Student: What is the target, and where does the binder sit?

Tutor: It is an EF-hand domain-containing protein from a basidiomycete fungus. The site is a hydrophobic patch in its C-terminal half, bordered by glutamates.

Student: Here is the target sequence: MSGNNAEYREAFALFDKRGTGHVPRESLGELLRSLGQNPTQAEVAELEKTVGATFSYDEFLAVLNRPDGWKPAGTADEFIKGFQVFDKAGNGFIGAGELRYVLTQLGEKMTDEEVDELLKGFPVQDGQINYHSFVRSILSQ

And the starting binder, an 86-residue minibinder: DDDDDDDDDDDEEKKEMKRYIKRNFKKLRKLIKKAKKEGVSEEELQRYRKLLVVLKLFSTFGFFGRDGYEWVKEKVEAIIRKVRAQ

The two are predicted to dock like this:
């Protein structure tokens, strides 16, 4: 493991205000975010189901080090920033055709068939795709 | 393929990362085709396709630091090992 254990202990201690060794479940999301993770509220709700009314440091480490917990914080933001160039309305959505253009015509190019297979797993509403959700989904490995 | 241009990125480290991404984008694409023919589940194929998109977006929007590159490198190599073990 990396040499960040002292930082994790310090953050946990700040949320363990009574010094009991346990932090309230409702503080889980804020604690994860204080250490650089970026879970959505829905993800936090699911994670809260994996702990009791309070959680210990060891239980916190299990959540912190879960698969996909440590995806690079800046990567999602930078991918979203890239898609924002195409989002003239600024509403967080792009057309499915615009997403296909990005995937097939820029950088390393996917084929239309590859995009067709990928997009079977992503909801399209009125020809639009929420690119924030798209970016989060592809990074949730 | 033909966009191996380095005009705005004179950093040799960035050139190495671009070459790695380009090489492994092509490799992962071939792995997905092979896995589909071999009957790998659609759930697992979708995992591979999502990673292909990550490599694609790095190539399109650029690298955002060594930590991001190392993360994607670990994921690609883990998939290659898993497919070879099957």

How do they meet?

Tutor: The binder's second helix lays V53, V54, L57, F58 and F61 across a target surface that includes F79, F83, M110, L118 and I138. Its first helix runs past target E108, E114 and E117. Every structure here, and every gain, loss or tie, is a computed estimate rather than a measurement. Each trial alters the binder in the best design so far, and its changes are kept only if it comes out ahead.

Student: What do R29→V and K33→P do in the first helix?

Tutor: The design is predicted to bind more weakly. R29 forms a salt bridge with target E114 and a hydrogen bond to the K109 backbone; valine can do neither. Position 33 has little contact to lose, but proline may disturb the helix.

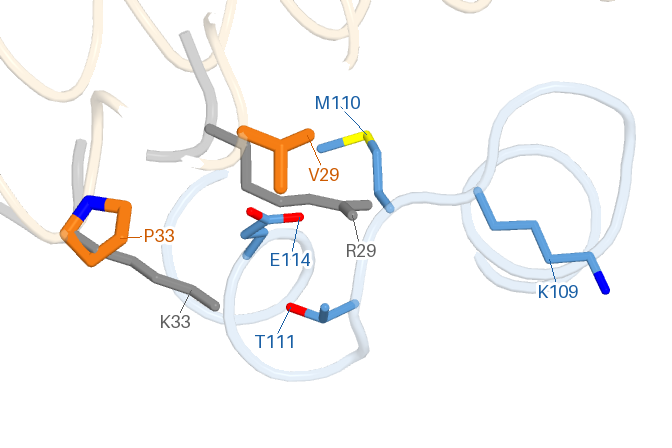
R29→V and K33→P near target K109 and E114, with old side chains gray, new ones orange and target residues blue. The close-ups each come from a single predicted structure, whose polar contacts are dashed; a bond that most other predictions lack is treated as absent in the text.

Student: And V54→Y with F58→L, in the second helix?

Tutor: That scores below the start. Both positions still touch target F79, but tyrosine loses valine's contact with I138 and the pose shifts. The ring may be too bulky there.

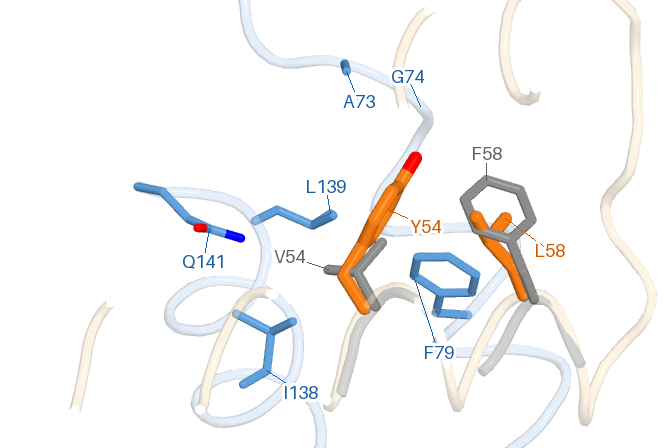
V54→Y and F58→L near target F79, I138 and L139, with the old binder laid onto the new pose.

Student: What about K50→S, F58→K and F61→T?

Tutor: They are expected to hurt badly. Serine gives up lysine's contacts with target F122 and S137, threonine leaves the F79, G82 and F83 surface, and the binder shifts. Removing two aromatic rings probably leaves the hydrophobic patch poorly covered.

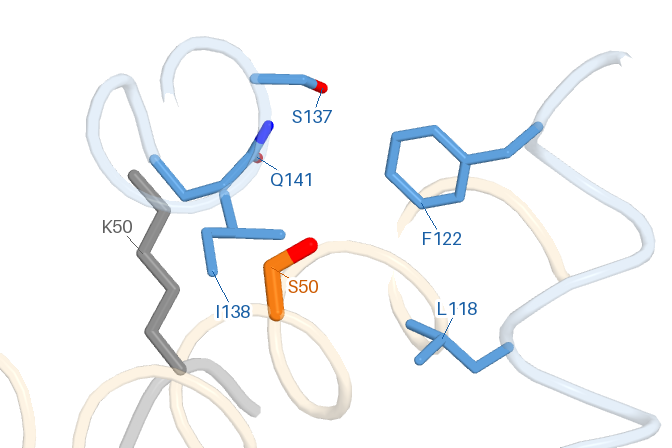
K50→S beside target F122, S137, I138 and Q141.

Student: Suppose we make Q46→L, V54→M and K56→I.

Tutor: The combination underperforms in silico. Leucine loses glutamine's hydrogen bond to the target's L118 backbone, and methionine loses F79. Isoleucine touches L103 and M110 but cannot replace lysine's hydrogen bonds to the backbone of V102, L106 and E108.

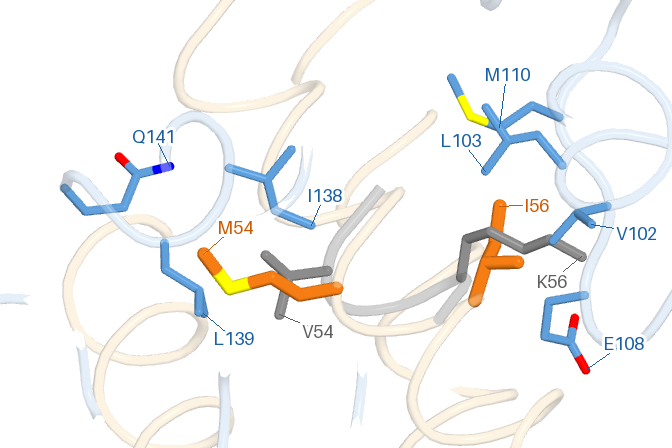
K56→I and V54→M among target L103, E108, M110, I138 and L139.

Student: How do D1→N, F25→P and Q46→M fare?

Tutor: They are predicted to be strongly deleterious. Position 1 stays clear of the target, and methionine touches target L118 without the hydrogen bond. Proline abandons F25's contacts with target E108, K109 and M110 and may kink the first helix, making it the likeliest culprit.

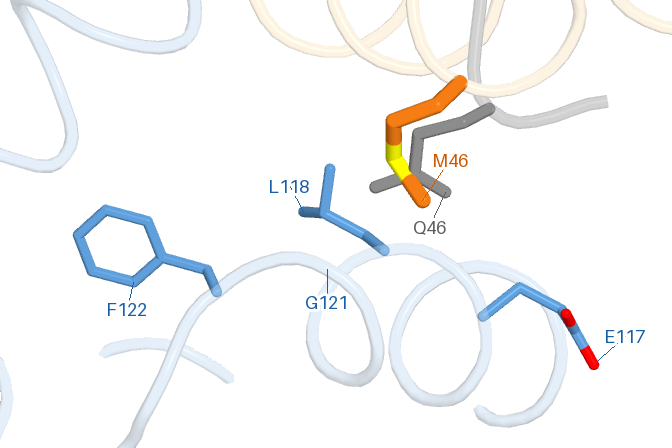
Q46→M near target E117, L118 and G121.

Student: And K50→E, V54→F and F64→I?

Tutor: That design scores far below the start. Glutamate loses target F122 and the hydrogen bond to S137, while I64 merely grazes E78. Phenylalanine reaches target F83 and V135, but the pose shifts and binder V53 loses M110 and I138, again suggesting crowding at 54.

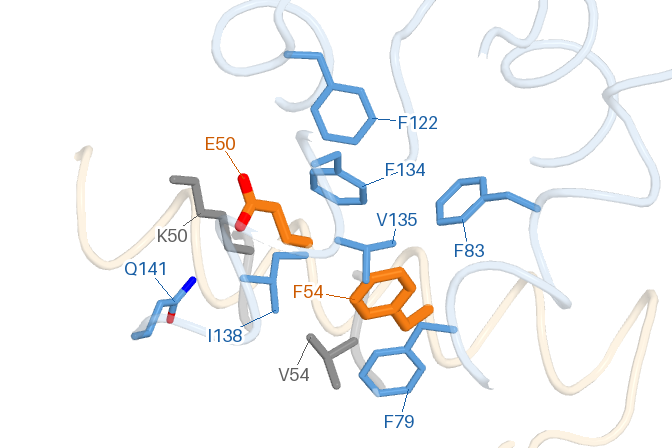
K50→E and V54→F among target F79, F83, F122 and I138.

Student: What happens with K56→S, F64→K and D67→E?

Tutor: This design is predicted to bind more tightly, and becomes the best so far. Loop residue 64, previously without a steady partner, now forms a salt bridge with target E78. Serine keeps only the hydrogen bond to the E108 backbone, but binder L57 gains target L103, perhaps because there is more room. Residue 67 hardly touches the target either way. No change can be credited alone.

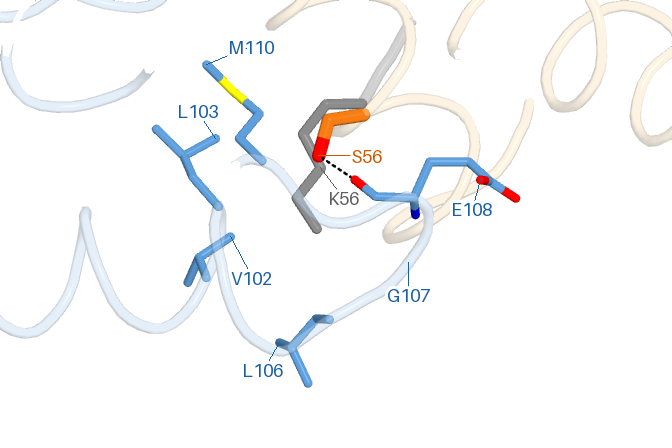
K56→S beside target V102, L103, L106 and E108.

Student: From there, what about R47→H, R49→H and T60→I?

Tutor: They are expected to hurt. H47 gains a hydrogen bond to target Q141, but H49, being short and mostly uncharged, loses the salt bridge to E117. Isoleucine lacks the hydroxyl of threonine, and the hydrogen bond to the target's L106 backbone disappears.

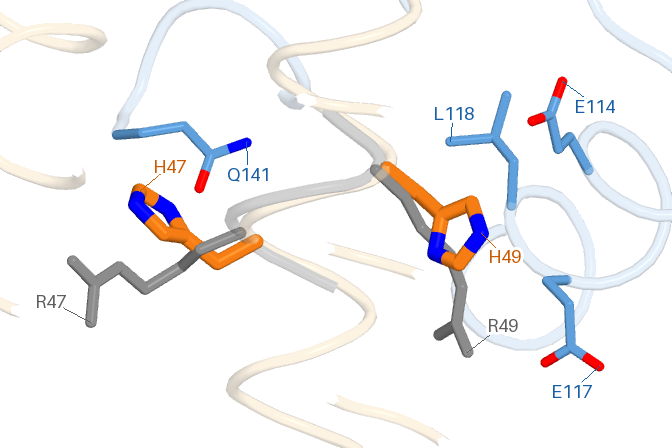
R49→H and R47→H with target E114, E117, L118 and Q141.

Student: And R29→Q, L52→Y and F58→K?

Tutor: The set underperforms by a wide margin in silico. Q29 and Y52 both hydrogen-bond to target E114, and K58 pairs with E78. These gains apparently cannot repay the loss of R29's salt bridge and the ring against target F79.

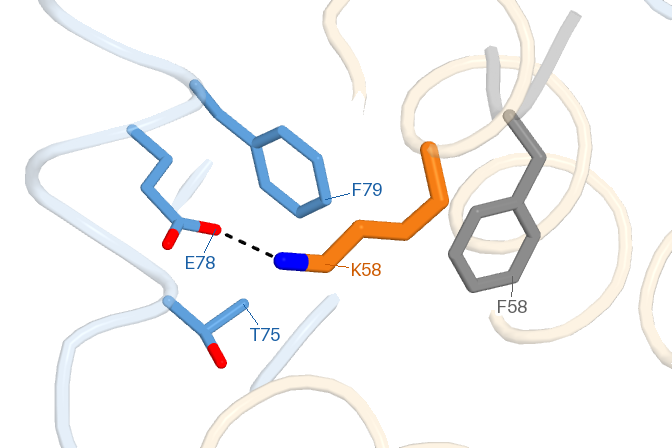
F58→K beside target T75, E78 and F79.

Student: What do K22→L, F58→M and S59→D bring?

Tutor: Weaker predicted binding. Leucine still touches target E108, but aspartate puts a negative charge beside that glutamate just as lysine's positive one goes. Methionine keeps target F79 and loses T75.

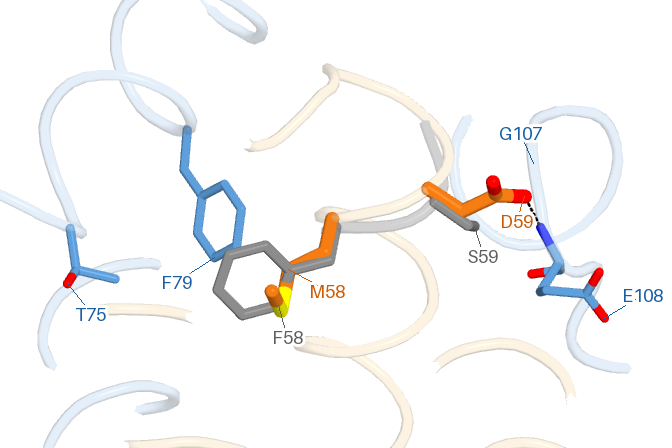
S59→D and F58→M with target T75, F79, G107 and E108.

Student: How about F25→V, R29→A and K50→M?

Tutor: They are predicted to be highly deleterious. Valine retains target E108 but not K109 or M110, and alanine cannot bond to E114 or K109, so the first helix probably loses much of its grip. Methionine keeps target F122 and I138 without the hydrogen bond to S137.

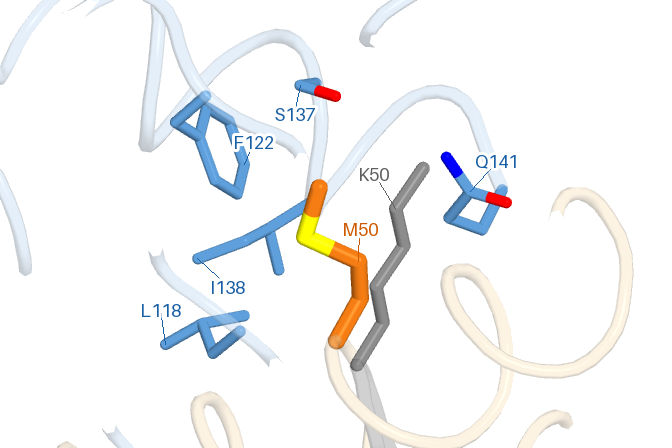
K50→M near target F122, S137 and I138.

Student: And V53→I, F58→R and E67→Q?

Tutor: That scores below the best design so far. Isoleucine adds target L103, arginine trades T75 for a salt bridge with E78, and residue 67 stays marginal. Binder R49 loses its bridge to target E117, so local gains may come at a cost elsewhere.

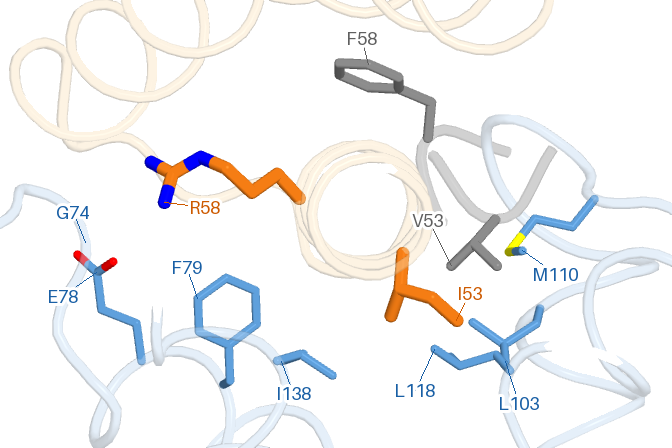
V53→I and F58→R among target E78, F79, L103 and M110.

Student: What about Y20→W and G65→D?

Tutor: The pair outperforms the best design so far in silico and replaces it. Glycine has no steady contact, whereas D65 hydrogen-bonds to target T75 and the backbone of G74 and T75, and its own backbone bonds to E78. Aspartate suits the exposed amides at the start of a helix, so it is the likelier cause. Residue 20 stays off the target, though an indirect effect is possible.

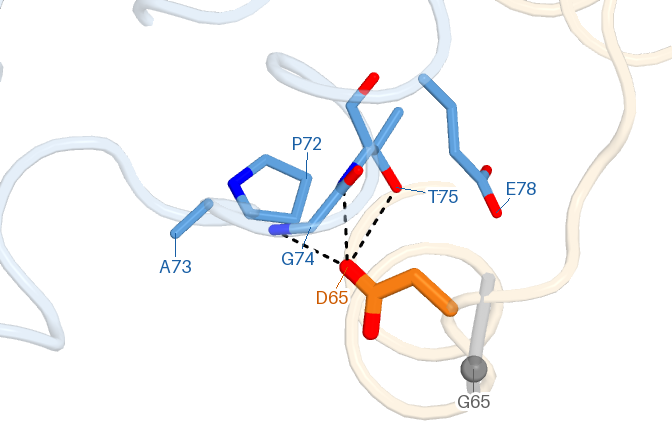
G65→D beside target G74, T75 and E78.

Student: On that design, what do V53→L and T60→L do?

Tutor: They are expected to hurt. L53 reaches target L103, but binder L57 loses it, hinting at competition for space. L60 still touches target L106 but drops threonine's hydrogen bonds to the L106 and G107 backbone.

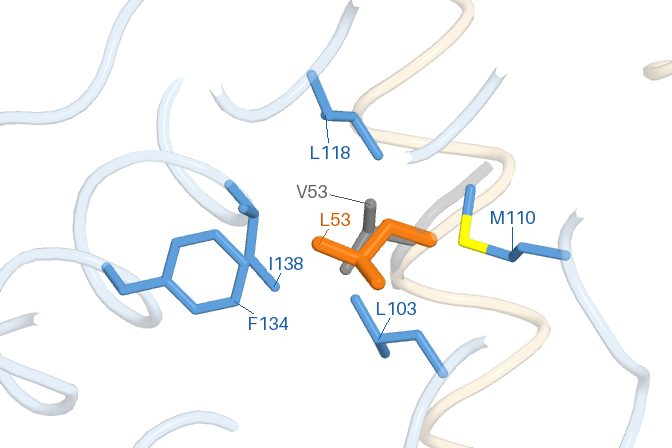
V53→L among target L103, M110, L118, F134 and I138.

Student: And R29→N with L52→K?

Tutor: Binding is predicted to weaken. K52 takes up a salt bridge with target E114, which asparagine scarcely reaches. However, the hydrogen bond to target K109 goes, as do the bridges from binder K36 and R49 to E117. Relocating the charge does not seem to replace R29.

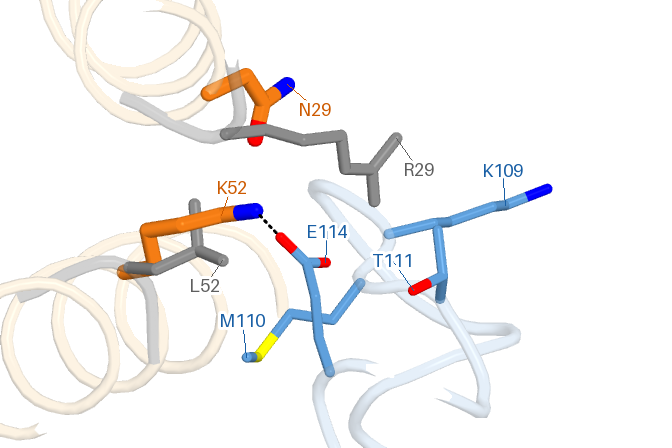
R29→N and L52→K near target K109, M110 and E114.

Student: How do R49→W and L57→M compare?

Tutor: They score below the best design so far. Tryptophan lies against target E114, E117 and L118 but has no charge for the salt bridge. Methionine keeps target F79 and F83 while swapping L103 for I138.

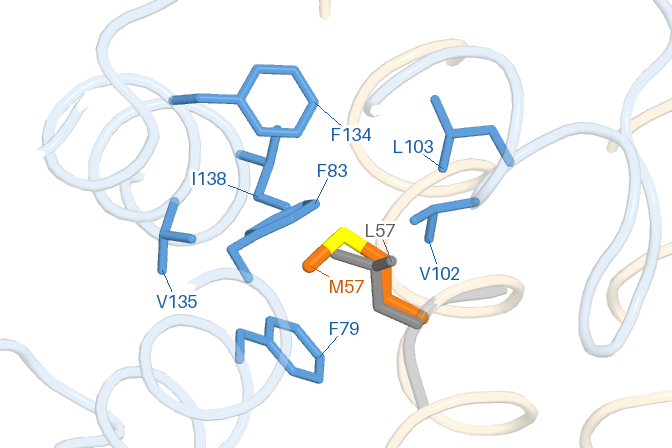
L57→M among target F79, F83, L103 and I138.

Student: What about K33→R and R49→K?

Tutor: They are predicted to be neutral, so neither is kept. R33 only brushes target E114. K49 loses L118 but preserves the bridge to target E117, suggesting that charge is what matters most here.

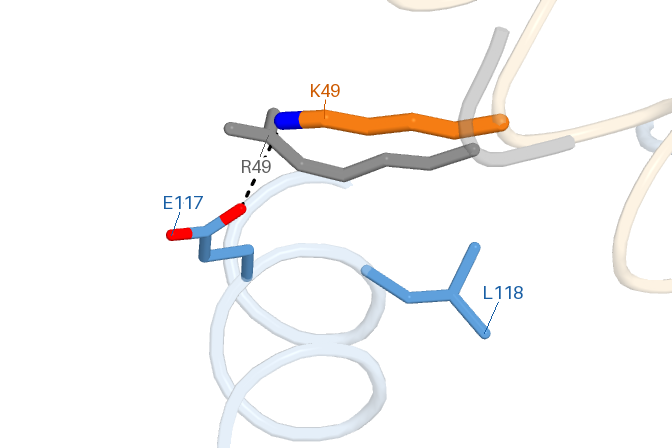
R49→K beside target E117 and L118.

Student: And F58→I with F63→P?

Tutor: That pair underperforms in silico. Isoleucine holds target F79 but loses T75. Position 63 has only faint contacts, yet proline may reshape the loop, since binder D65 loses its hydrogen bond to the target's T75 backbone.

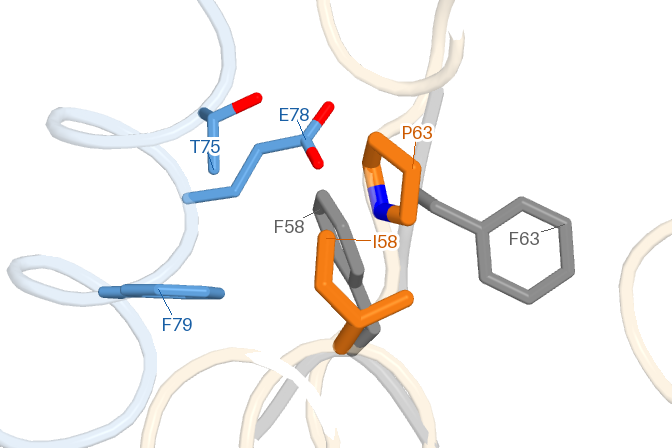
F58→I and F63→P near target T75, E78 and F79.

Student: What do R47→Y and L57→M give?

Tutor: The design is predicted to bind more weakly. Tyrosine touches target Q141 as arginine does, and methionine keeps leucine's partners while adding I138. The contacts do not explain this result.

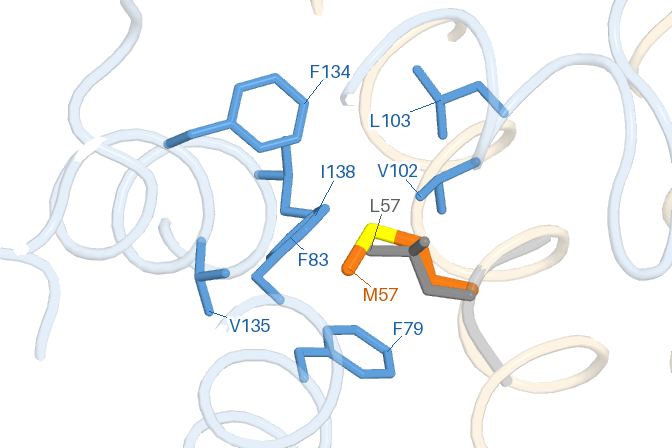
L57→M with target F79, F83, L103 and I138.

Student: Which design is best overall?

Tutor: The one carrying Y20→W, K56→S, F64→K, G65→D and D67→E. It scores above the start, with a confidently predicted interface.

Its sequence is: DDDDDDDDDDDEEKKEMKRWIKRNFKKLRKLIKKAKKEGVSEEELQRYRKLLVVLSLFSTFGFKDREGYEWVKEKVEAIIRKVRAQ

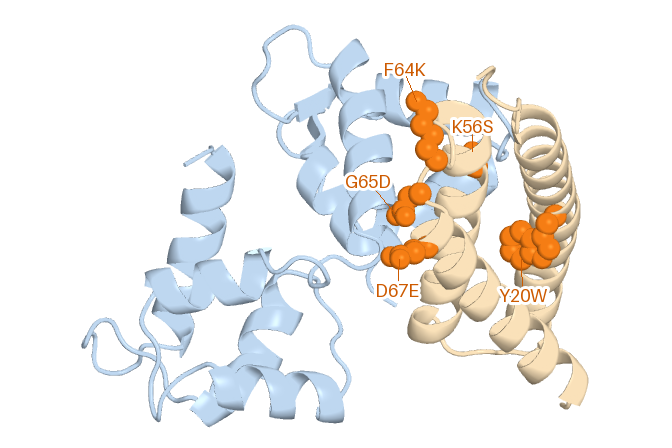
The final complex, with the target pale blue, the binder pale orange and side chains that differ from the start as orange spheres.

Student: So what does this target want from a binder?

Tutor: Changes always come in groups here, so single positions are judged by inference. The predictions favor a closely fitted hydrophobic center: compact valines at binder positions 53 and 54, leucine at 57, and phenylalanines at 58 and 61 over target F79, with F25 against the E108 to M110 loop.

Around that, they favor positive charge facing the target's glutamates: R29 for E114, and arginine or lysine at 49 for E117. Binder Q46, K50, S56, S59 and T60 supply hydrogen bonds, mostly to target backbone. In the binder's loop, K64 lies against target E78 and D65 bonds to G74 and T75.

They disfavor bulkier residues at 53 and 54, replacing F25, R29, K50 or F58, nonpolar side chains at 46 or 60, negative charge beside target E108, and prolines in the first helix or at 63.